Reading a nanobody interface, mutation by mutation

The target is an HTH luxR-type domain-containing protein from Pseudomonadota: MTFVTHNILSAREQECLVWAAHGKTSWETGVILGISERTVNFHLQNACRKLRVNGRRAAILLAMHRRLIHPLPPWHGADMPASRHHSAMPA

The starting binder is a nanobody: EVQLVESGGGLVQPGGSLTLSCAASGSSISGYALAWYRQAPGKKRELVAGISAGGSKPYMDSVKGRFTISRDNAKNSVYLQMNSLRAEDTAVYYCAAYALFGSGYWLEYWGQGTLVTVSS

Folding the sequences together gives this model.
């Protein structure tokens, strides 16, 4: 028996799940990534199938639990703290 | 750090036109996806139009053919040309900027909004 050390989710599946985890719709995610809403939904459906869960909320939670996505990655520099993720809600 | 300031909102009659501007400062927007959102009273905020870093320009169905998004990287600005305005276009319009890096690190910035009122 061999432990799997690579991510079973494609790069696009991971990206779509990260934006979904931040509360973005598939329409919004498509705008951000430069792909169609239908393509985003396809990637999210594939992620759900690979993770054997129903719905994107379950896929997000399981992918985070299994460390397949990292919506808040480790800080990469002394001058770039997590605070660069500003509030999404305008005043 | 990116700061976004919207302008160009106002009162306009149905069938009229407005151009919204979003000026960015602090950093270049050239690597960002940019979007216009709107929020009418009592409604959820909705994405109206976007422009990806690669140049694709998707629109929500109800504004296709009437609204045009554009960016001017030299002026560090993004625009929304709104034609054939309707009462249902009345909302506060917000500019947003997004980036996603390969490590899963992301950036999300918002302007403070500009009011568009379409009324006879």
């Amino acid at each position: 028996m061999t432990f799997v050390t690579h991510n079973i989710l494609s790069a696009r599946e991971q990206e779509c799940l990260v934006w979904a985890a931040h509360g973005k719709t598939s329409w919004e995610t498509g705008v951000i990534l430069g792909i169609s809403e239908r393509t985003v939904n396809f990637h999210l459906q594939n992620a759900c199938r690979k993770l054997r869960v129903n719905g994107r909320r379950a896929a997000i939670l399981l992918a985070m639990h299994r460390r397949l996505i990292h919506p808040l990655p480790p800080w990469h520099g002394a001058d770039m703290p997590a605070s660069r993720h500003h509030s999404a809600m305008p005043a | 750090e990116v700061q976004l300031v919207e302008s160009g909102g106002g009162l306009v009659q149905p069938g009229g036109s407005l151009t919204l501007s979003c000026a960015a400062s602090g950093s270049s927007i050239s690597g960002y996806a940019l979007a216009w959102y709107r929020q009418a009273p009592g409604k959820k905020r909705e994405l109206v139009a976007g422009i990806s870093a690669g140049g694709s320009k998707p629109y929500m169905d109800s504004v296709k053919g009437r609204f045009t998004i554009s960016r001017d990287n030299a002026k560090n600005s993004v625009y929304l040309q709104m034609n054939s305005l309707r009462a249902e276009d009345t909302a506060v319009y917000y500019c947003a900027a997004y980036a996603l890096f390969g490590s899963g690190y992301w950036l999300e910035y918002w302007g403070q909004g500009t009011l568009v009122t379409v009324s006879s």

The site centres on a largely helical stretch of the target. Binder framework residues Y37 and L47, with P58 in CDR2, cover target W27, E28 and V31, while CDR3 meets target W19, H22, K24 and the C-terminal tail. Numbering is sequential along each chain and follows no antibody scheme. All structures and outcomes here are computed, not measured.

Can you say whether A33V/G50Y raises binding? It doesn't; predicted binding falls sharply. Binder A33 rests against target I32, and G50 grazes target V31. The mutant cannot be placed reliably. Crowding is plausible, but neither mutation can be blamed alone.

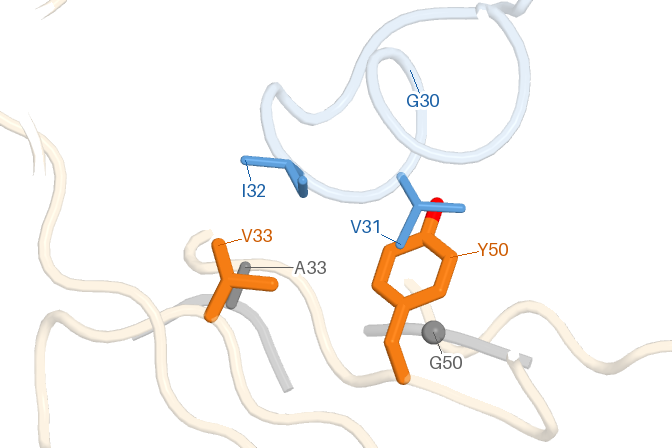
A33V/G50Y beside target G30, V31 and I32, with old side chains gray, new ones orange and target residues blue. These views use one predicted model apiece and draw its polar contacts as dashes; the description keeps to bonds found in a majority of the models.

Should S52D be considered a gain-of-binding variant? No, it is predicted to lose binding. This CDR2 serine skims target V31 and G34. Aspartate presses against G34, and binder W106 loses its packing with target H85. The spot may be too tight for a carboxylate.

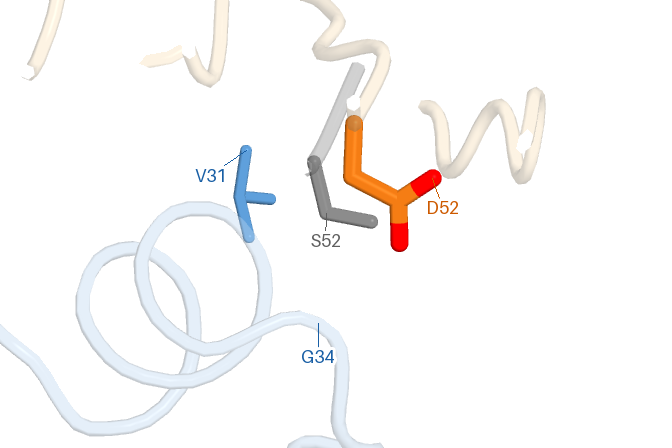
S52D beside target V31 and G34.

What is the expected affinity change for W106Y? An increase, making this design the current lead. In CDR3, tryptophan contacts target V18, W19, H22 and H85. Tyrosine keeps W19 and H22 and adds a hydrogen bond to H22. That bond may help, though the binder also shifts.

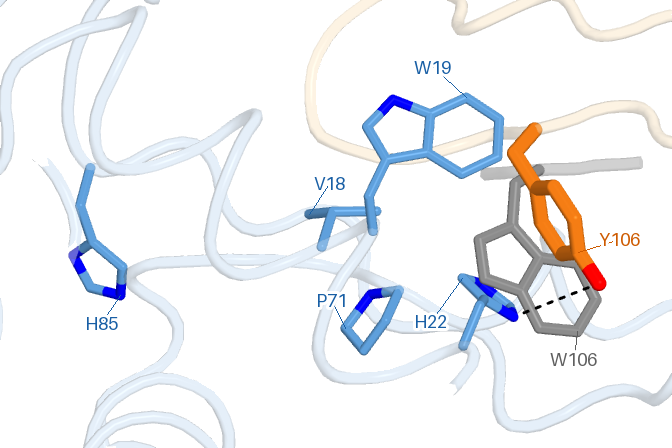
W106Y among target V18, W19, H22, P71 and H85.

Might S52Q be expected to bind more poorly? Yes, much poorer binding is expected. Serine only brushes the target, whereas glutamine lies against target L33 and G34 and hydrogen-bonds to the L33 backbone. The bond apparently cannot repay the cost of fitting a longer side chain.

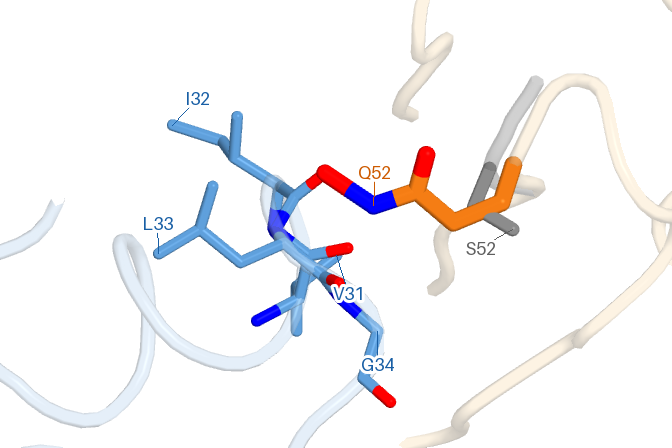
S52Q near target V31 through G34, with the old binder laid onto the new pose.

Is S56T/Y106P worth synthesizing for tighter binding? Likely so: predicted binding improves, and this becomes the current lead. In CDR2, threonine eases away from target G34. Proline gives up tyrosine's hydrogen bond but nestles among target V18, W19, H22 and P71, and may stiffen CDR3. The binder shifts, and its L47 loses a backbone hydrogen bond to target W27. We cannot divide the credit between the mutations.

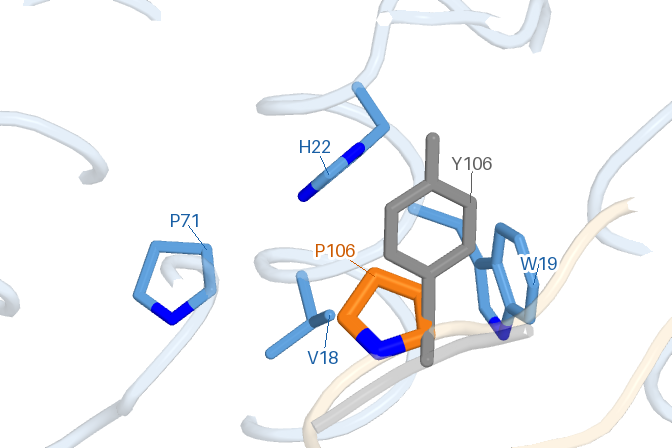
Y106P among target V18, W19, H22 and P71, with the old binder overlaid on the new pose.

Does G50I/Y98W raise binding? No, it lowers predicted binding greatly. In the current lead, G50 sits just beside target V31, and Y98 in CDR3 lies across target W19, K24 and I32. The mutant yields no trustworthy complex. Both designs that enlarge G50 fare badly, which suggests little room there, though neither isolates it.

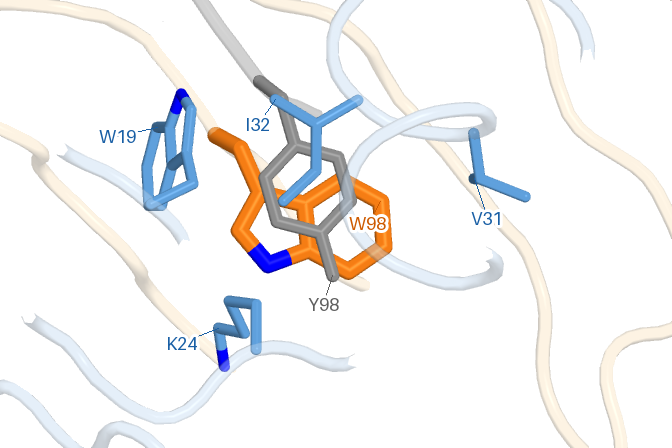
Y98W beside target W19, K24, V31 and I32.

Does E108R count as a gain-of-binding variant? No, the predicted loss is large. This CDR3 glutamate forms a salt bridge with target K24. Arginine puts a positive charge beside that lysine, and the binder moves. Losing the charge pair is the likely cause.

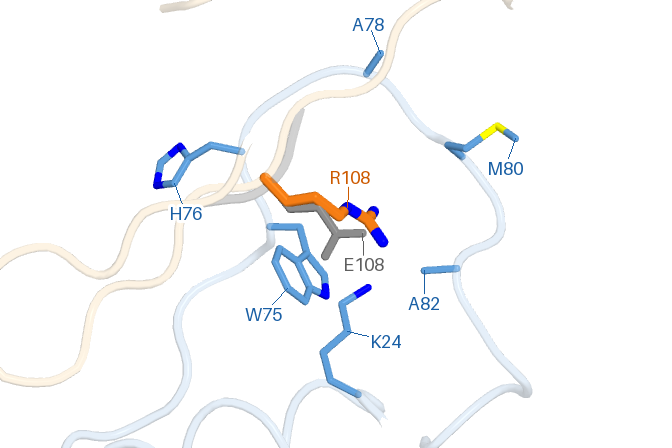
E108R near target K24, W75 and H76, with the old binder overlaid on the new pose.

What affinity change should we expect from F101T? An increase, so it joins the current lead. Neither side chain at this CDR3 position touches the target steadily. Binder E108 gains contact with target H22, so the effect may be indirect; the local contacts don't explain it.

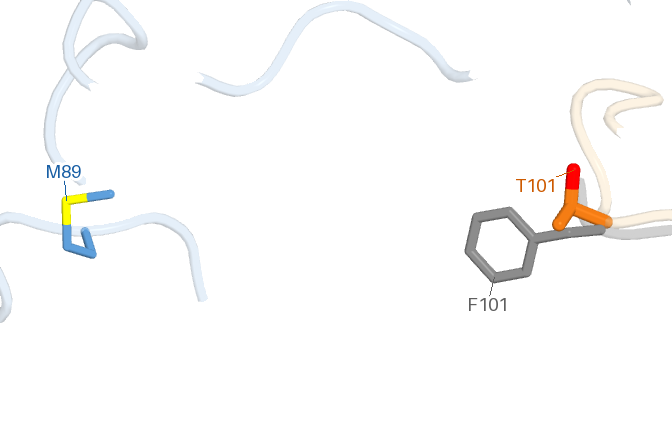
F101T shown with target M89.

Might P58Y bind the target more poorly? No, predicted binding is similar, and the current lead stays. Tyrosine keeps proline's contacts with target W27 and V31, reaches G30, G34 and I35, and hydrogen-bonds to the backbone of G34 and I35. A broader footprint need not be a better one.

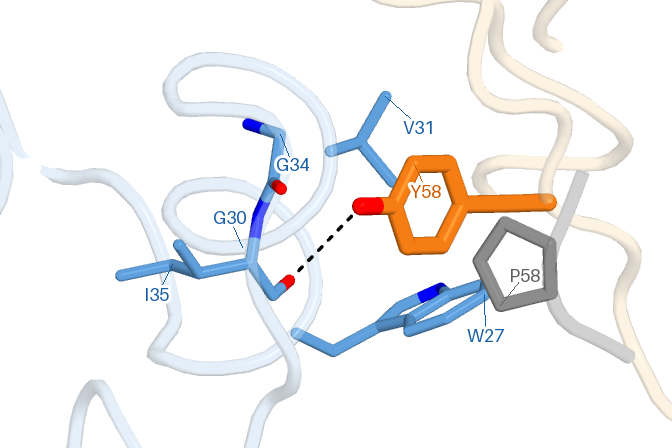
P58Y among target W27, G30, V31, G34 and I35.

Is Y98D worth making if we want tighter binding? No, it is predicted to bind worse. Aspartate still touches target W19 and I32 and forms a salt bridge with K24, while binder Y105 gains target P74. But the aromatic ring is gone, and binder Y37 loses its hydrogen bond to target E28. Those losses may outweigh the new charge pair.

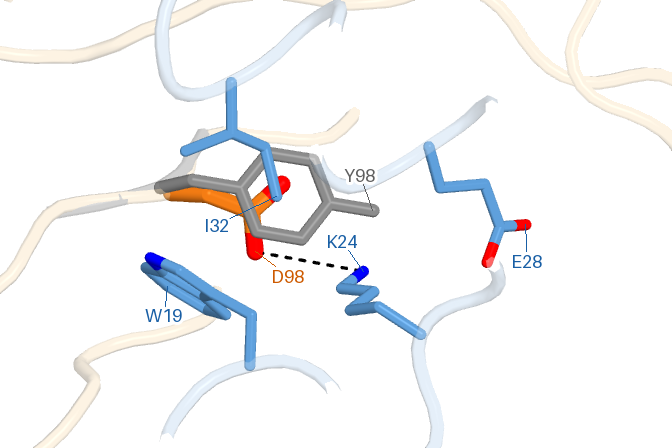
Y98D beside target W19, K24, E28 and I32.

Would you say Y105W raises binding? It doesn't; predicted binding is flat. This CDR3 tyrosine lies along target P71, L72 and P73. Tryptophan extends the contact to P74, with no evident benefit.

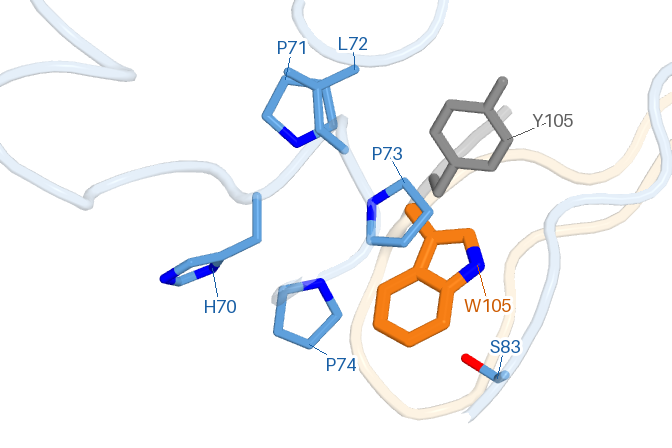
Y105W along target H70 through P74.

Should Y105F be considered a gain-of-binding variant? No, it is predicted to be neutral. Without the hydroxyl, the ring keeps only target L72, suggesting that the contacts with P71 and P73 contribute little.

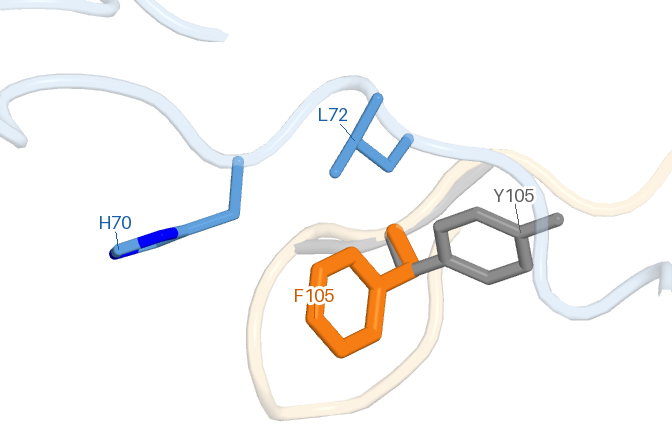
Y105F near target H70 and L72, with the old binder overlaid on the new pose.

What is the expected affinity change for E108R, now with T101 in the binder? A large decrease. Glutamate here both hydrogen-bonds to target H22 and pairs with K24. Arginine finds target W19 and the H22 backbone, and binder Y98 gains a hydrogen bond to K24. Yet the salt bridge is gone, the pose changes, and binder Y105 and P106 leave target P71. The negative charge again seems important.

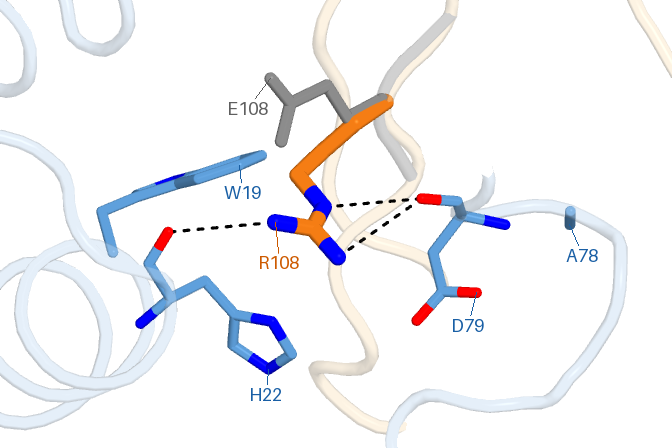
E108R near target W19 and H22, with the old binder overlaid on the new pose.

Might G104A be expected to bind more poorly? Yes, poorer binding is expected. Glycine and alanine alike only graze target V18 and H70, but binder E108 loses its hold on target H22. Perhaps CDR3 needs glycine's backbone freedom here.

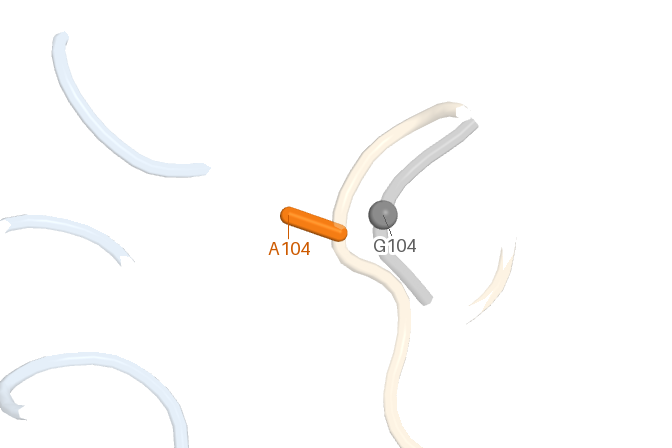
G104A, with the old binder overlaid on the new pose and no target residue close enough to draw.

Is S52M worth synthesizing for tighter binding? No, its predicted binding is far worse. Methionine turns serine's light touch into firm contact with target I32 and G34, while binder E108 parts from target H22. A longer side chain seems unwelcome even when hydrophobic.

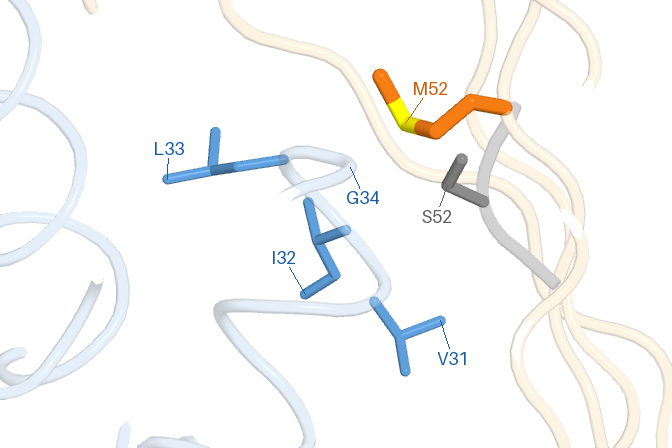
S52M beside target V31 through G34.

Can you say whether Y105H raises binding? It doesn't; computed binding holds level. Histidine trades tyrosine's packing for contact with target H70 and P74, and hydrogen-bonds to the backbone of H70 and L72. Binder Y98, P106 and L107 also gain contacts, but the rearrangement appears to be an even exchange.

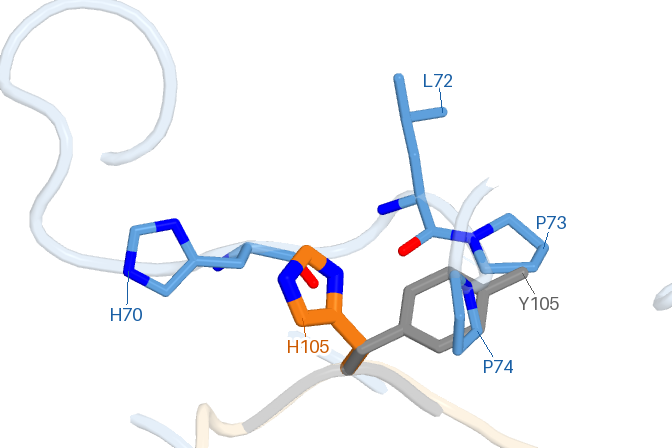
Y105H near target H70, L72, P73 and P74, with the old binder overlaid on the new pose.

Is S103H a gain-of-binding variant? No, the prediction is neutral. At this CDR3 position, both serine and histidine scarcely reach target H70, so the ring presumably has little to engage.

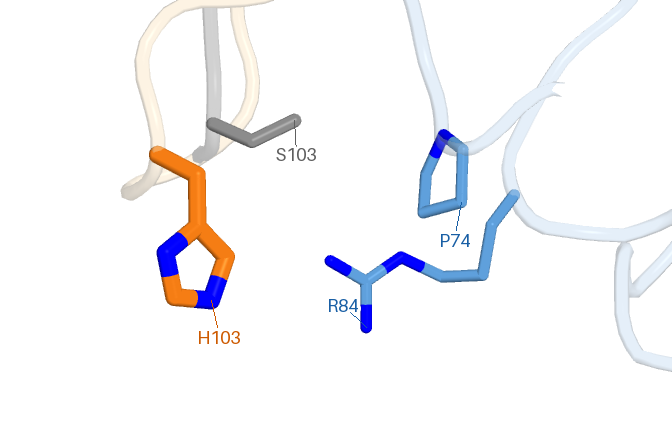
S103H shown with target P74 and R84.

What affinity change is expected for G104Y? A decrease. Tyrosine settles against target H70, which glycine hardly reaches, and binder Y105 gains a hydrogen bond between its backbone and that of H70. As with alanine, giving up glycine's flexibility may be the cost.

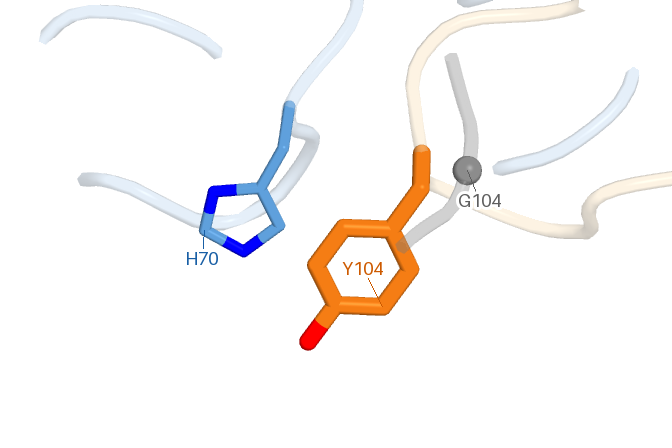
G104Y beside target H70.

Might S52W bind the target more poorly? Yes, far poorer binding is predicted. Serine skirts target V31 through G34, whereas tryptophan leans only on G34, and binder E108 loses its packing with target H22. Excess size would fit this result and the others at this position.

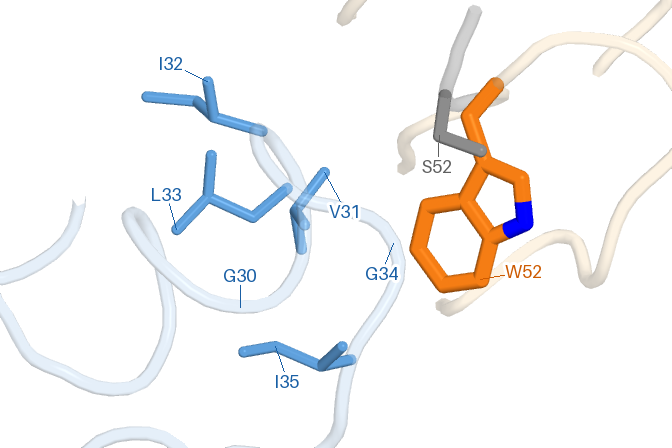
S52W beside target G30 through I35.

The best design overall carries S56T/F101T/W106P and is predicted to bind far better than the start: EVQLVESGGGLVQPGGSLTLSCAASGSSISGYALAWYRQAPGKKRELVAGISAGGTKPYMDSVKGRFTISRDNAKNSVYLQMNSLRAEDTAVYYCAAYALTGSGYPLEYWGQGTLVTVSS

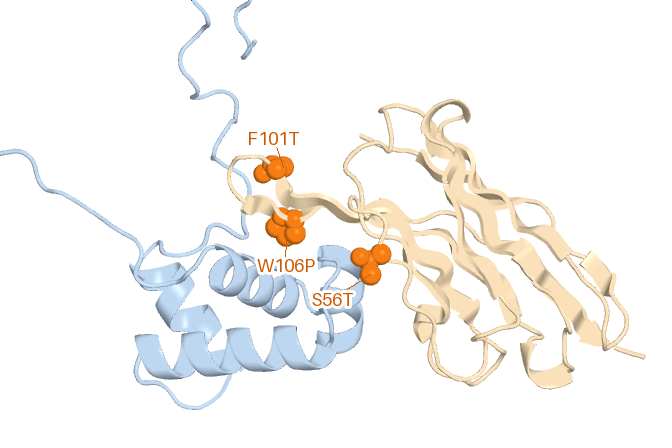
The final complex, with the target pale blue, the binder pale orange and the side chains of S56T/F101T/W106P as orange spheres.

So what does this target want? The predictions favor largely hydrophobic cover for its helical surface: binder L47 and P58 over target W27 and V31, binder A33 and Y98 against target I32, and binder Y98 and L100 against target W19. They favor polar anchors too, with binder Y37 hydrogen-bonded to target E28 and, most clearly, an acidic side chain at binder position 108 facing target K24 and H22.

In CDR3, they favor threonine at 101, glycine at 104 and a ring smaller than tryptophan at 106, with proline judged only alongside T56. Binder positions 58, 103 and 105 tolerate the rings tried without predicted gain. Avoid arginine at 108, aspartate at 98 and larger replacements for S52, and probably any bulk at G50, where the binder passes close to target V31.